Side-chain requirements of a minibinder for a YdhG-like domain

The site considered here, on a YdhG-like domain-containing protein from Bacilli, posed a problem of mixed chemistry. Tyrosines and methionines on its strands lay close to glycine-containing loops, small polar side chains and charged residues. A binder had to cover nonpolar surface without crowding the backbone or burying polar groups that had no partner.

Target sequence: MTVITDYIEEADVKQQPQLTAMYQILKKLLPEATEKMSYGMPAFHQDKDIVYFAAMKNHLGFYPTSTPIIQFEDDLEGRYKYSKGAIQFDYNKPLPEDLITKIVQFKLDEIQHR

Starting design, a helical minibinder of 68 residues: PSLIERLYELAARDGDRDYLFVILAYMTWLFADEGLSAEEFVEKAAARLDGEEREEFYEGVREVLREQ

Computed backbone of the complex, before any changes:
Amino acid sequence: MTVITDYIEEADVKQQPQLTAMYQILKKLLPEATEKMSYGMPAFHQDKDIVYFAAMKNHLGFYPTSTPIIQFEDDLEGRYKYSKGAIQFDYNKPLPEDLITKIVQFKLDEIQHR
Amino acid sequence: PSLIERLYELAARDGDRDYLFVILAYMTWLFADEGLSAEEFVEKAAARLDGEEREEFYEGVREVLREQ
Repeated sequence: MTVITDYIEEADVKQQPQLTAMYQILKKLLPEATEKMSYGMPAFHQDKDIVYFAAMKNHLGFYPTSTPIIQFEDDLEGRYKYSKGAIQFDYNKPLPEDLITKIVQFKLDEIQHR
Repeated sequence: PSLIERLYELAARDGDRDYLFVILAYMTWLFADEGLSAEEFVEKAAARLDGEEREEFYEGVREVLREQ
């Protein structure tokens, strides 16, 4: 059990399937990252915090910081609600694993090239 | 510009402060529809942070206030 799996178990039963799906996607993409809680949210950390997610009341919140959102805005506009630092995923829809993969890879490349 | 806007600007221009961008993005949606003033937002956001995280957040706030 980890701090993130504990977080998911404490979430509303209706939220748990999508939170679990996000967790599994991120674990696969970040096998070397450590799991922690940052700012009250599940986070994956490798040298620094890479991405975060949270159970919000009406959506899963994904927090990749601003640069991936700018980079991939064409994939977001018209499909997802988002802000400068966050993307909303409806609990009742499958996660866009291909988009999440692009975002995480972009963050890893950004951290390595700084 | 408001205190919150200036915090976003600090986060945007200083790569070492990505944490501030994340805190602002998360708390803005968490407290949506509460009608908070900038000061109320800062206090409520800080109250949800623990120890070192809260100190980091307040240091960003103090830096913005000093730039006035």

All structures and binding outcomes were computational predictions, and none was measured. Each trial was made from, and compared with, the best design so far, called the reference. Residues belong to the binder unless marked as the target's.

1. L30E made predicted binding far weaker than that of the starting design. L30, on helix 2, had rested against target M56, and the variant could not be placed reliably on the target. A carboxylate was probably a poor replacement for a nonpolar contact with methionine.

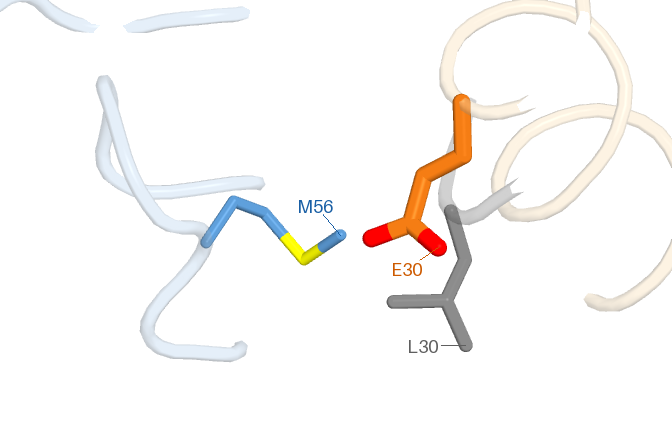
L30E beside target M56, with the old side chain in gray, the new one in orange and the target in blue. Only one of the repeated predictions is pictured each time, with dashes for its possible hydrogen bonds; some don't hold up in repeat predictions, and the text doesn't count them.

2. F21E+Y26R+L36M left predicted binding about the same and was not retained. On helix 2, E21 gave up the phenylalanine's contacts with target K84 and G85 but formed hydrogen bonds to target S66. R26 still lay against target M41, M56 and Y63, losing target A54 and adding a hydrogen bond to the backbone of target Y39. Loop position 36 made no lasting contact, while D18 gained salt bridges to target K48 and K107. New polar interactions may have offset the lost aromatic packing.

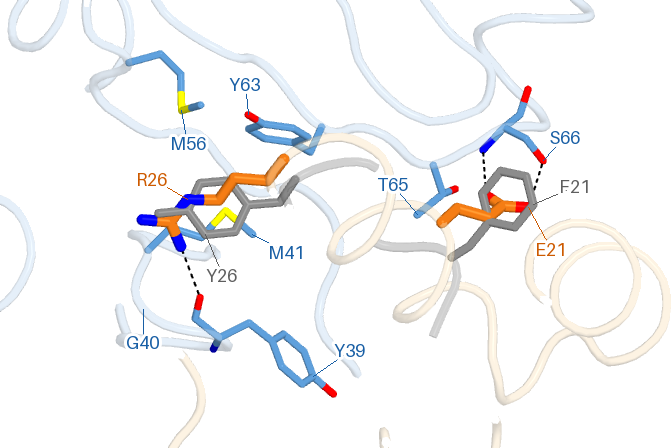
Y26R and F21E with target Y39, M41, M56, Y63 and S66.

3. With E53K, the design was far inferior by the score. E53, on helix 4, had lain against target Y39 and hydrogen-bonded to its backbone. No dependable complex was obtained for the variant, plausibly because lysine cannot replace a carboxylate as a hydrogen-bond acceptor.

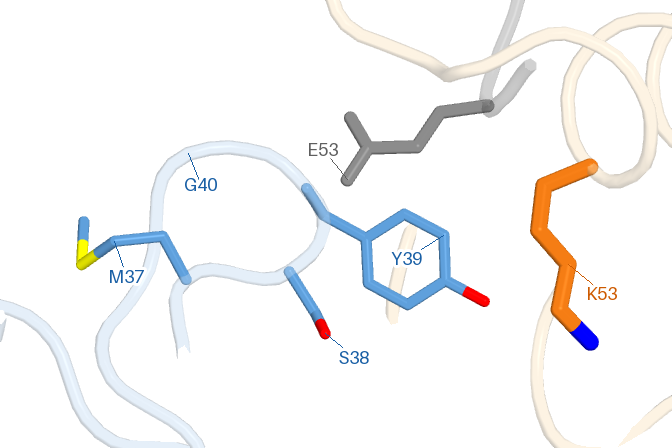
E53K beside target M37, S38, Y39 and G40.

4. A25T produced no appreciable change in predicted binding, and the reference stood. A25, on helix 2, had touched target Y63 and G85, whereas threonine kept only the glycine contact. A small branched side chain seemed to be accommodated, but its hydroxyl found no partner on the target.

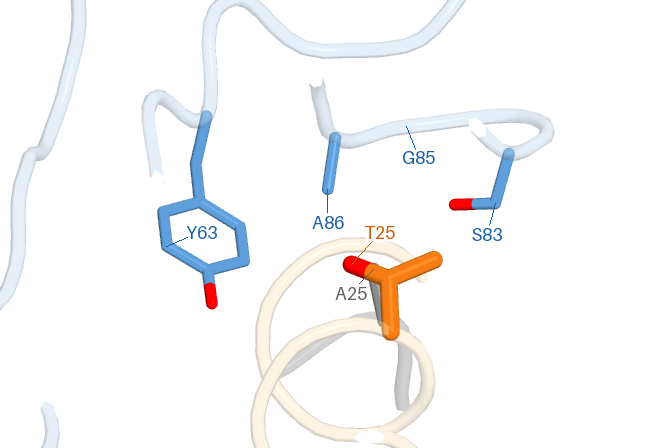
A25T with target Y63, S83, G85 and A86.

5. Predicted binding was far weaker for F21H+A25Y+W29L. All three original residues had met the target loop spanning S83 to A86, with W29 also reaching target H59 and Q88. The variant had no reliable binding mode. Tyrosine may have overfilled the alanine's space, although the loss of two large aromatic groups could also have contributed.

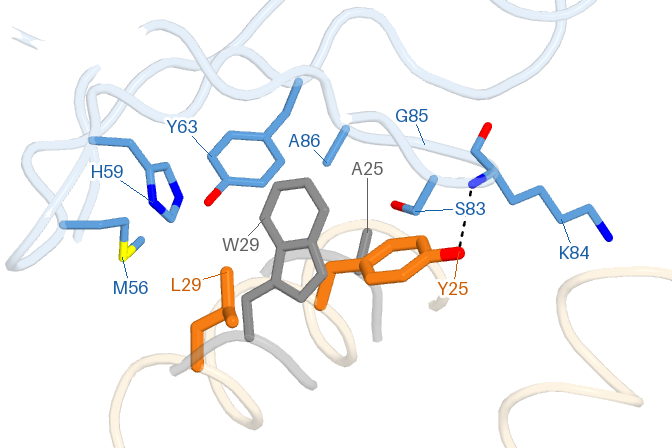
W29L and A25Y with target H59, Y63 and the S83 to A86 loop.

6. A25S was superior by the score and became the reference. Serine preserved the contacts with target Y63 and G85 and added hydrogen bonds to target S83 and the backbone of target G85. Its hydroxyl apparently reached the loop's polar groups with little added bulk, in a way that threonine's extra methyl may have prevented. V22 also gained contact with target Y39.

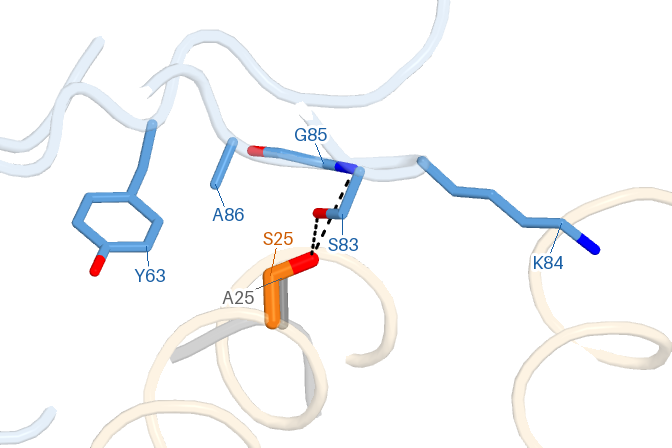
A25S with target Y63, S83 and G85.

7. F21M, added to A25S, gave far stronger predicted binding and was carried forward. In the reference, phenylalanine had contacted target S66 and K84, whereas methionine lay against target K84 and G85. D18 gained a salt bridge to target K107, although Y8 lost its packing against target K84 and S25 its hydrogen bond to target S83. A flexible nonpolar chain may have followed the loop better than a rigid ring, allowing the helix to settle differently.

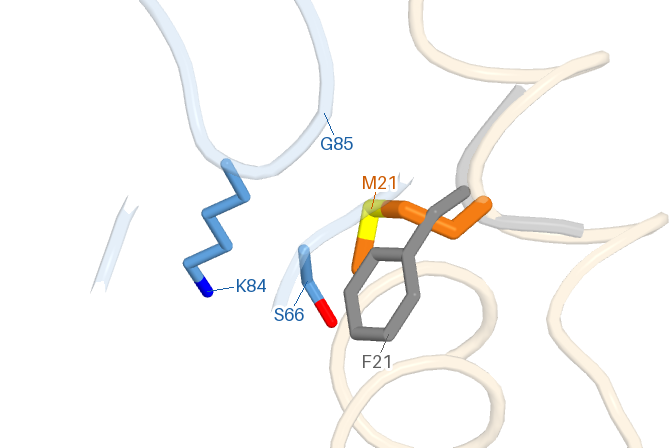
F21M with target S66, K84 and G85.

8. The combination Y8E+Y19N+Y26F was far inferior by the score. Position 8, on helix 1, and position 19, on helix 2, only grazed target K84 and Y39, respectively, both before and after substitution. F26 retained target M41, M56 and Y63 but lost target A54. Removal of the hydroxyl at this central position was a plausible cause, but the contact change was modest and no substitution was tested alone.

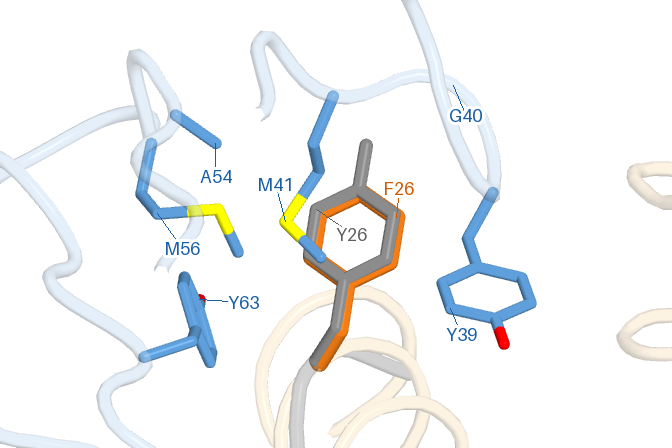
Y26F with target M41, A54, M56 and Y63.

9. For Y8W+Y26E+E53Q, predicted binding was far weaker. Y8 had been peripheral, but Y26 had covered target M41, A54, M56 and Y63, and E53 had bonded to the backbone of target Y39. The variant's placement was uncertain. A short acidic side chain probably suited the nonpolar patch poorly, and the amide at position 53 may have added to the cost.

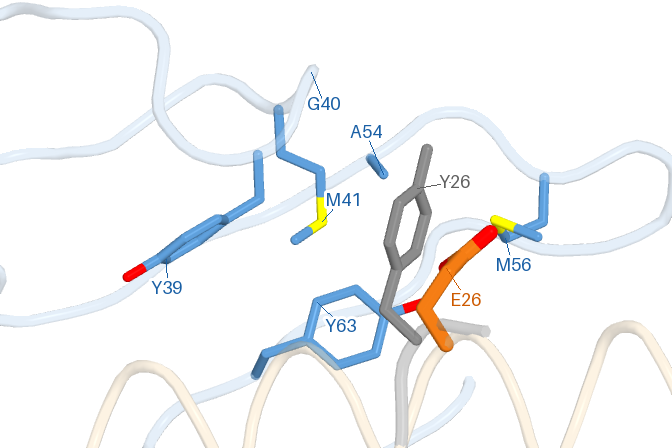
Y26E with target M41, A54, M56 and Y63.

10. Y19R weakened predicted binding. Where tyrosine had only brushed target Y39, arginine lay against it and formed a hydrogen bond, but neighbouring D18 lost its salt bridge to target K107. The added local contact may have been worth less than the ion pair that disappeared.

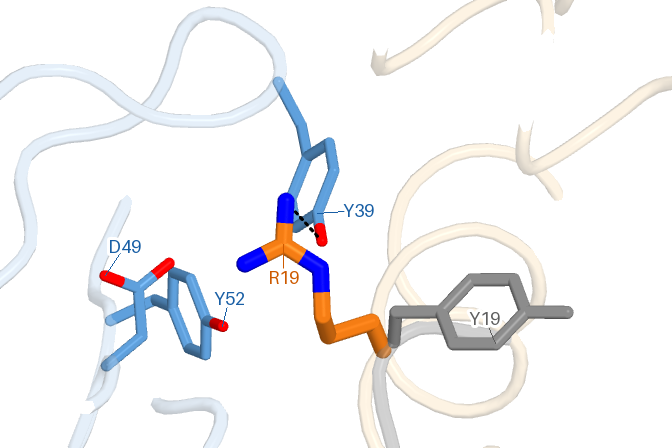
Y19R with target Y39, D49 and Y52.

11. S25N proved far inferior by the score. Asparagine kept target Y63 and G85, reached target A86, and hydrogen-bonded to target S83 instead of the backbone of target G85. Meanwhile, D18 lost target T65 and K107, and M21 lost target K84. The larger side chain probably shifted the helix enough to loosen the preceding turns.

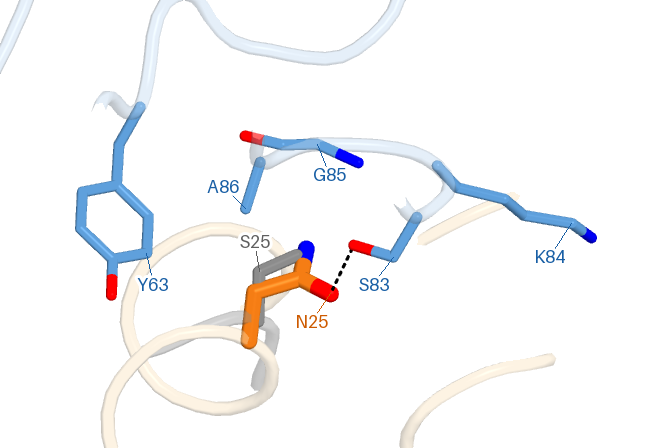
S25N with target Y63, S83, G85 and A86.

12. S25D+Y26V+E53D gave far weaker predicted binding. The original residues had engaged target G85, the patch around target M41, and target Y39, respectively, and no trustworthy arrangement emerged without them. Possible causes included a charge pressed against the loop, a valine too small to cover the patch, and an aspartate too short to keep the backbone hydrogen bond of E53.

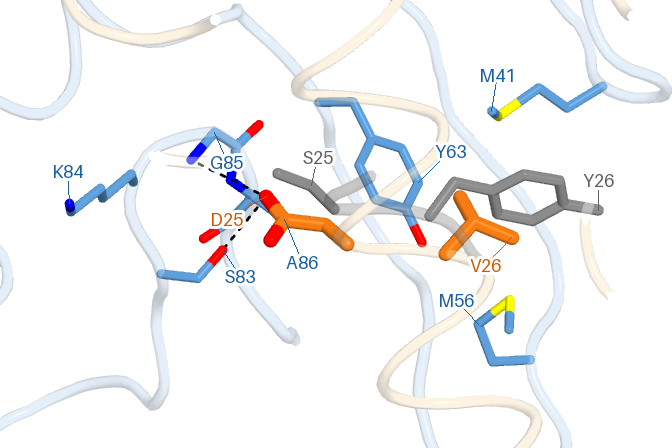
S25D and Y26V with target M41, M56, Y63, S83 and G85.

13. After V22M, predicted binding was far weaker. Valine, on helix 2, had sat against target Y39 and Y52. Methionine left the former, kept the latter and extended to target Y63, T65 and G85, while Y19 and E56 gained interactions with target Y39. These broader contacts did not explain the result, although the longer chain may have fitted only with strain.

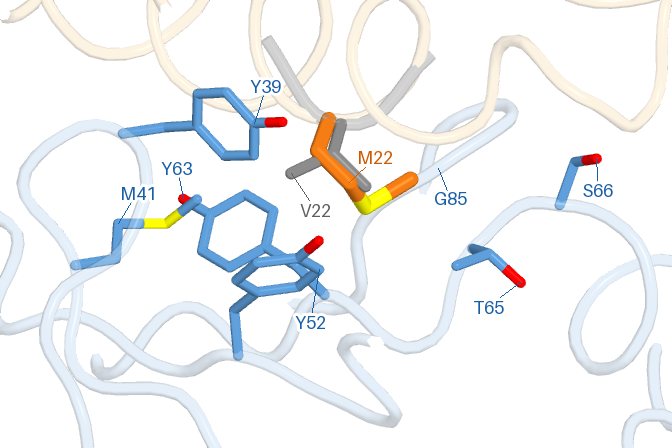
V22M with target Y39, Y52, Y63, T65 and G85.

14. D18H+Y19K+Y26F was far inferior by the score. D18, on helix 2, had touched target T65 and formed salt bridges with target K107 and R114. The variant could not be positioned with confidence. Removing the acid and adding a lysine beside it probably spoiled the match to these basic residues, though Y26F may have shared responsibility.

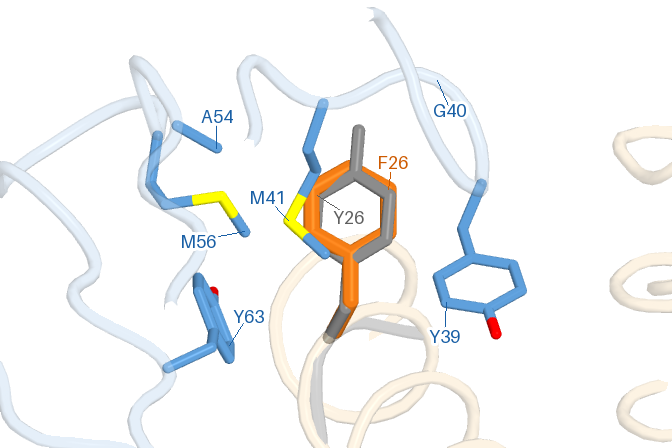
Y26F superimposed on the reference pose, with target M41, A54, M56 and Y63.

15. G15P+Y19G+W29H strengthened predicted binding, and all three substitutions joined the reference. W29 had lain against target Y82, S83, A86 and Q88, whereas histidine contacted target M56, H59 and Y63 and hydrogen-bonded to the last two. Loop residue P15 kept the backbone hydrogen bond to target R114, and position 19 remained marginal. E56 gained a hydrogen bond to target Y39, while S25 lost its bond to target G85. The histidine's polar contacts offered one explanation and stiffening of the loop by proline another, but their effects were not separated.

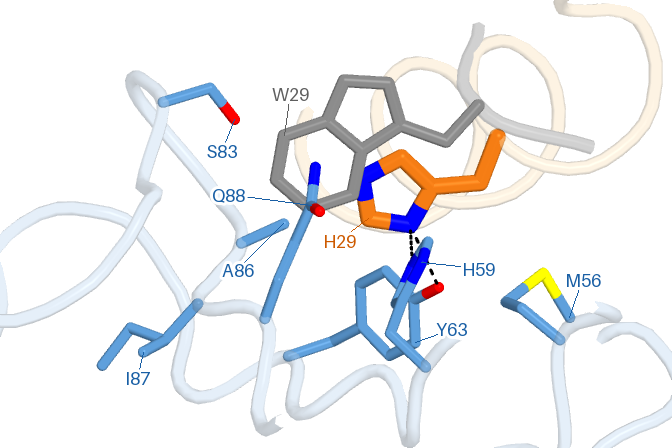
W29H with target M56, H59, Y63, S83, A86 and Q88.

16. Y26I left the design far inferior by the score. Tyrosine had spanned target M41, A54, M56 and Y63, and no well-defined complex was predicted with isoleucine. Since arginine had been tolerated in combination, reach and a polar tip appeared to matter more here than hydrophobicity alone.

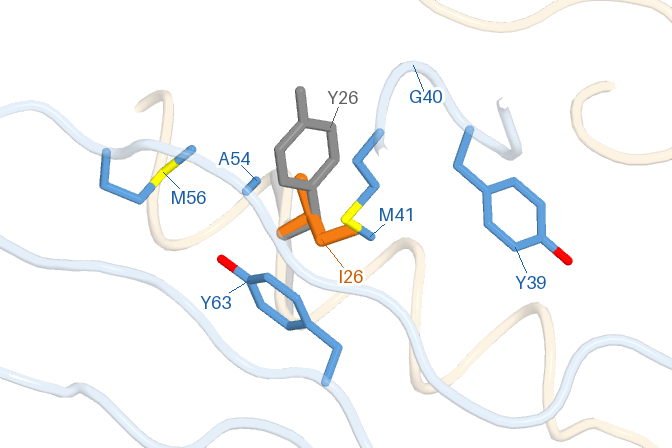
Y26I superimposed on the reference pose, with target M41, A54, M56 and Y63.

17. Predicted binding became far weaker with D18Q+V22F+I23W. Glutamine removed the charge that had paired with target K107 and R114, while large rings replaced the compact V22 and I23 beside target Y39. Both lost attraction and crowding were plausible, but the modelled complex was too uncertain to distinguish them.

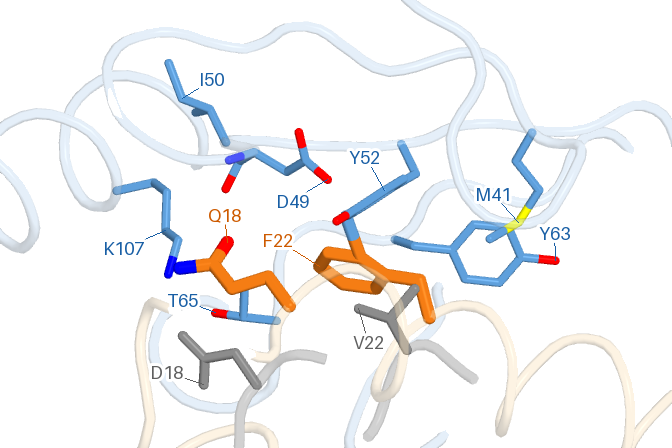
V22F and D18Q with target Y52, Y63, T65 and K107.

18. D18E+Y26F+H29W was inferior by the score. E18 kept target T65 and K107 but exchanged the salt bridge with target R114 for one with target K48. F26 retained the tyrosine's packing partners. Tryptophan returned to the region of target S83, A86 and Q88, giving up the hydrogen bonds to target H59 and Y63, while S25 regained its bond to target G85. This was consistent with an advantage for histidine, without isolating it.

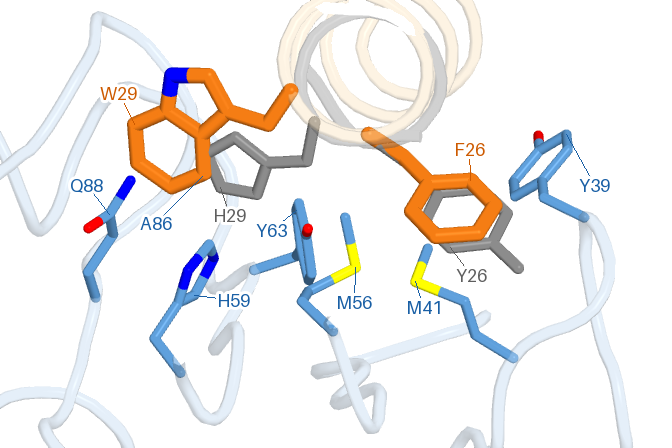
H29W and Y26F with target M41, M56, H59, Y63, A86 and Q88.

The best design overall was that of trial 15, which carried G15P+Y19G+F21M+A25S+W29H. Its interface was modelled with confidence, and its predicted binding was far stronger than that of the starting design.

Final sequence: PSLIERLYELAARDPDRDGLMVILSYMTHLFADEGLSAEEFVEKAAARLDGEEREEFYEGVREVLREQ

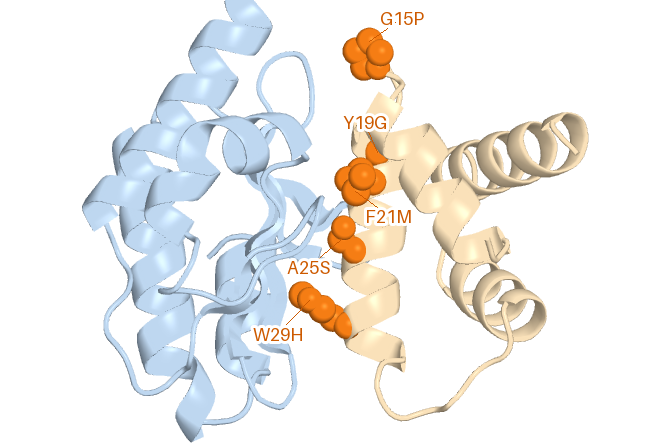
The final complex, with the target in pale blue, the binder in pale orange and the side chains that differ from the start as orange spheres.

Taken together, the predictions favored an interface carried by helix 2 and supported by helix 4. Single substitutions pointed to a flexible methionine at position 21 against target K84 and G85, a compact valine at 22, and a small residue, preferably serine, at 25. They also supported tyrosine at 26 across the target's methionine-rich patch, a nonpolar leucine at 30 against target M56, and glutamate at 53 beside the backbone of target Y39. Evidence from combinations, and therefore less certain, favored aspartate at 18 near target K107 and R114, and a hydrogen-bonding histidine at 29 beside target H59 and Y63.

The predictions disfavored added bulk at 22, asparagine or larger residues at 25, short side chains at 26, an acid at 30, arginine at 19 and charge reversal at 53. Every variant with phenylalanine at 26 was also inferior by the score, though each carried other substitutions. New contacts alone did not ensure stronger predicted binding, particularly when they came at the expense of the salt bridge between D18 and target K107.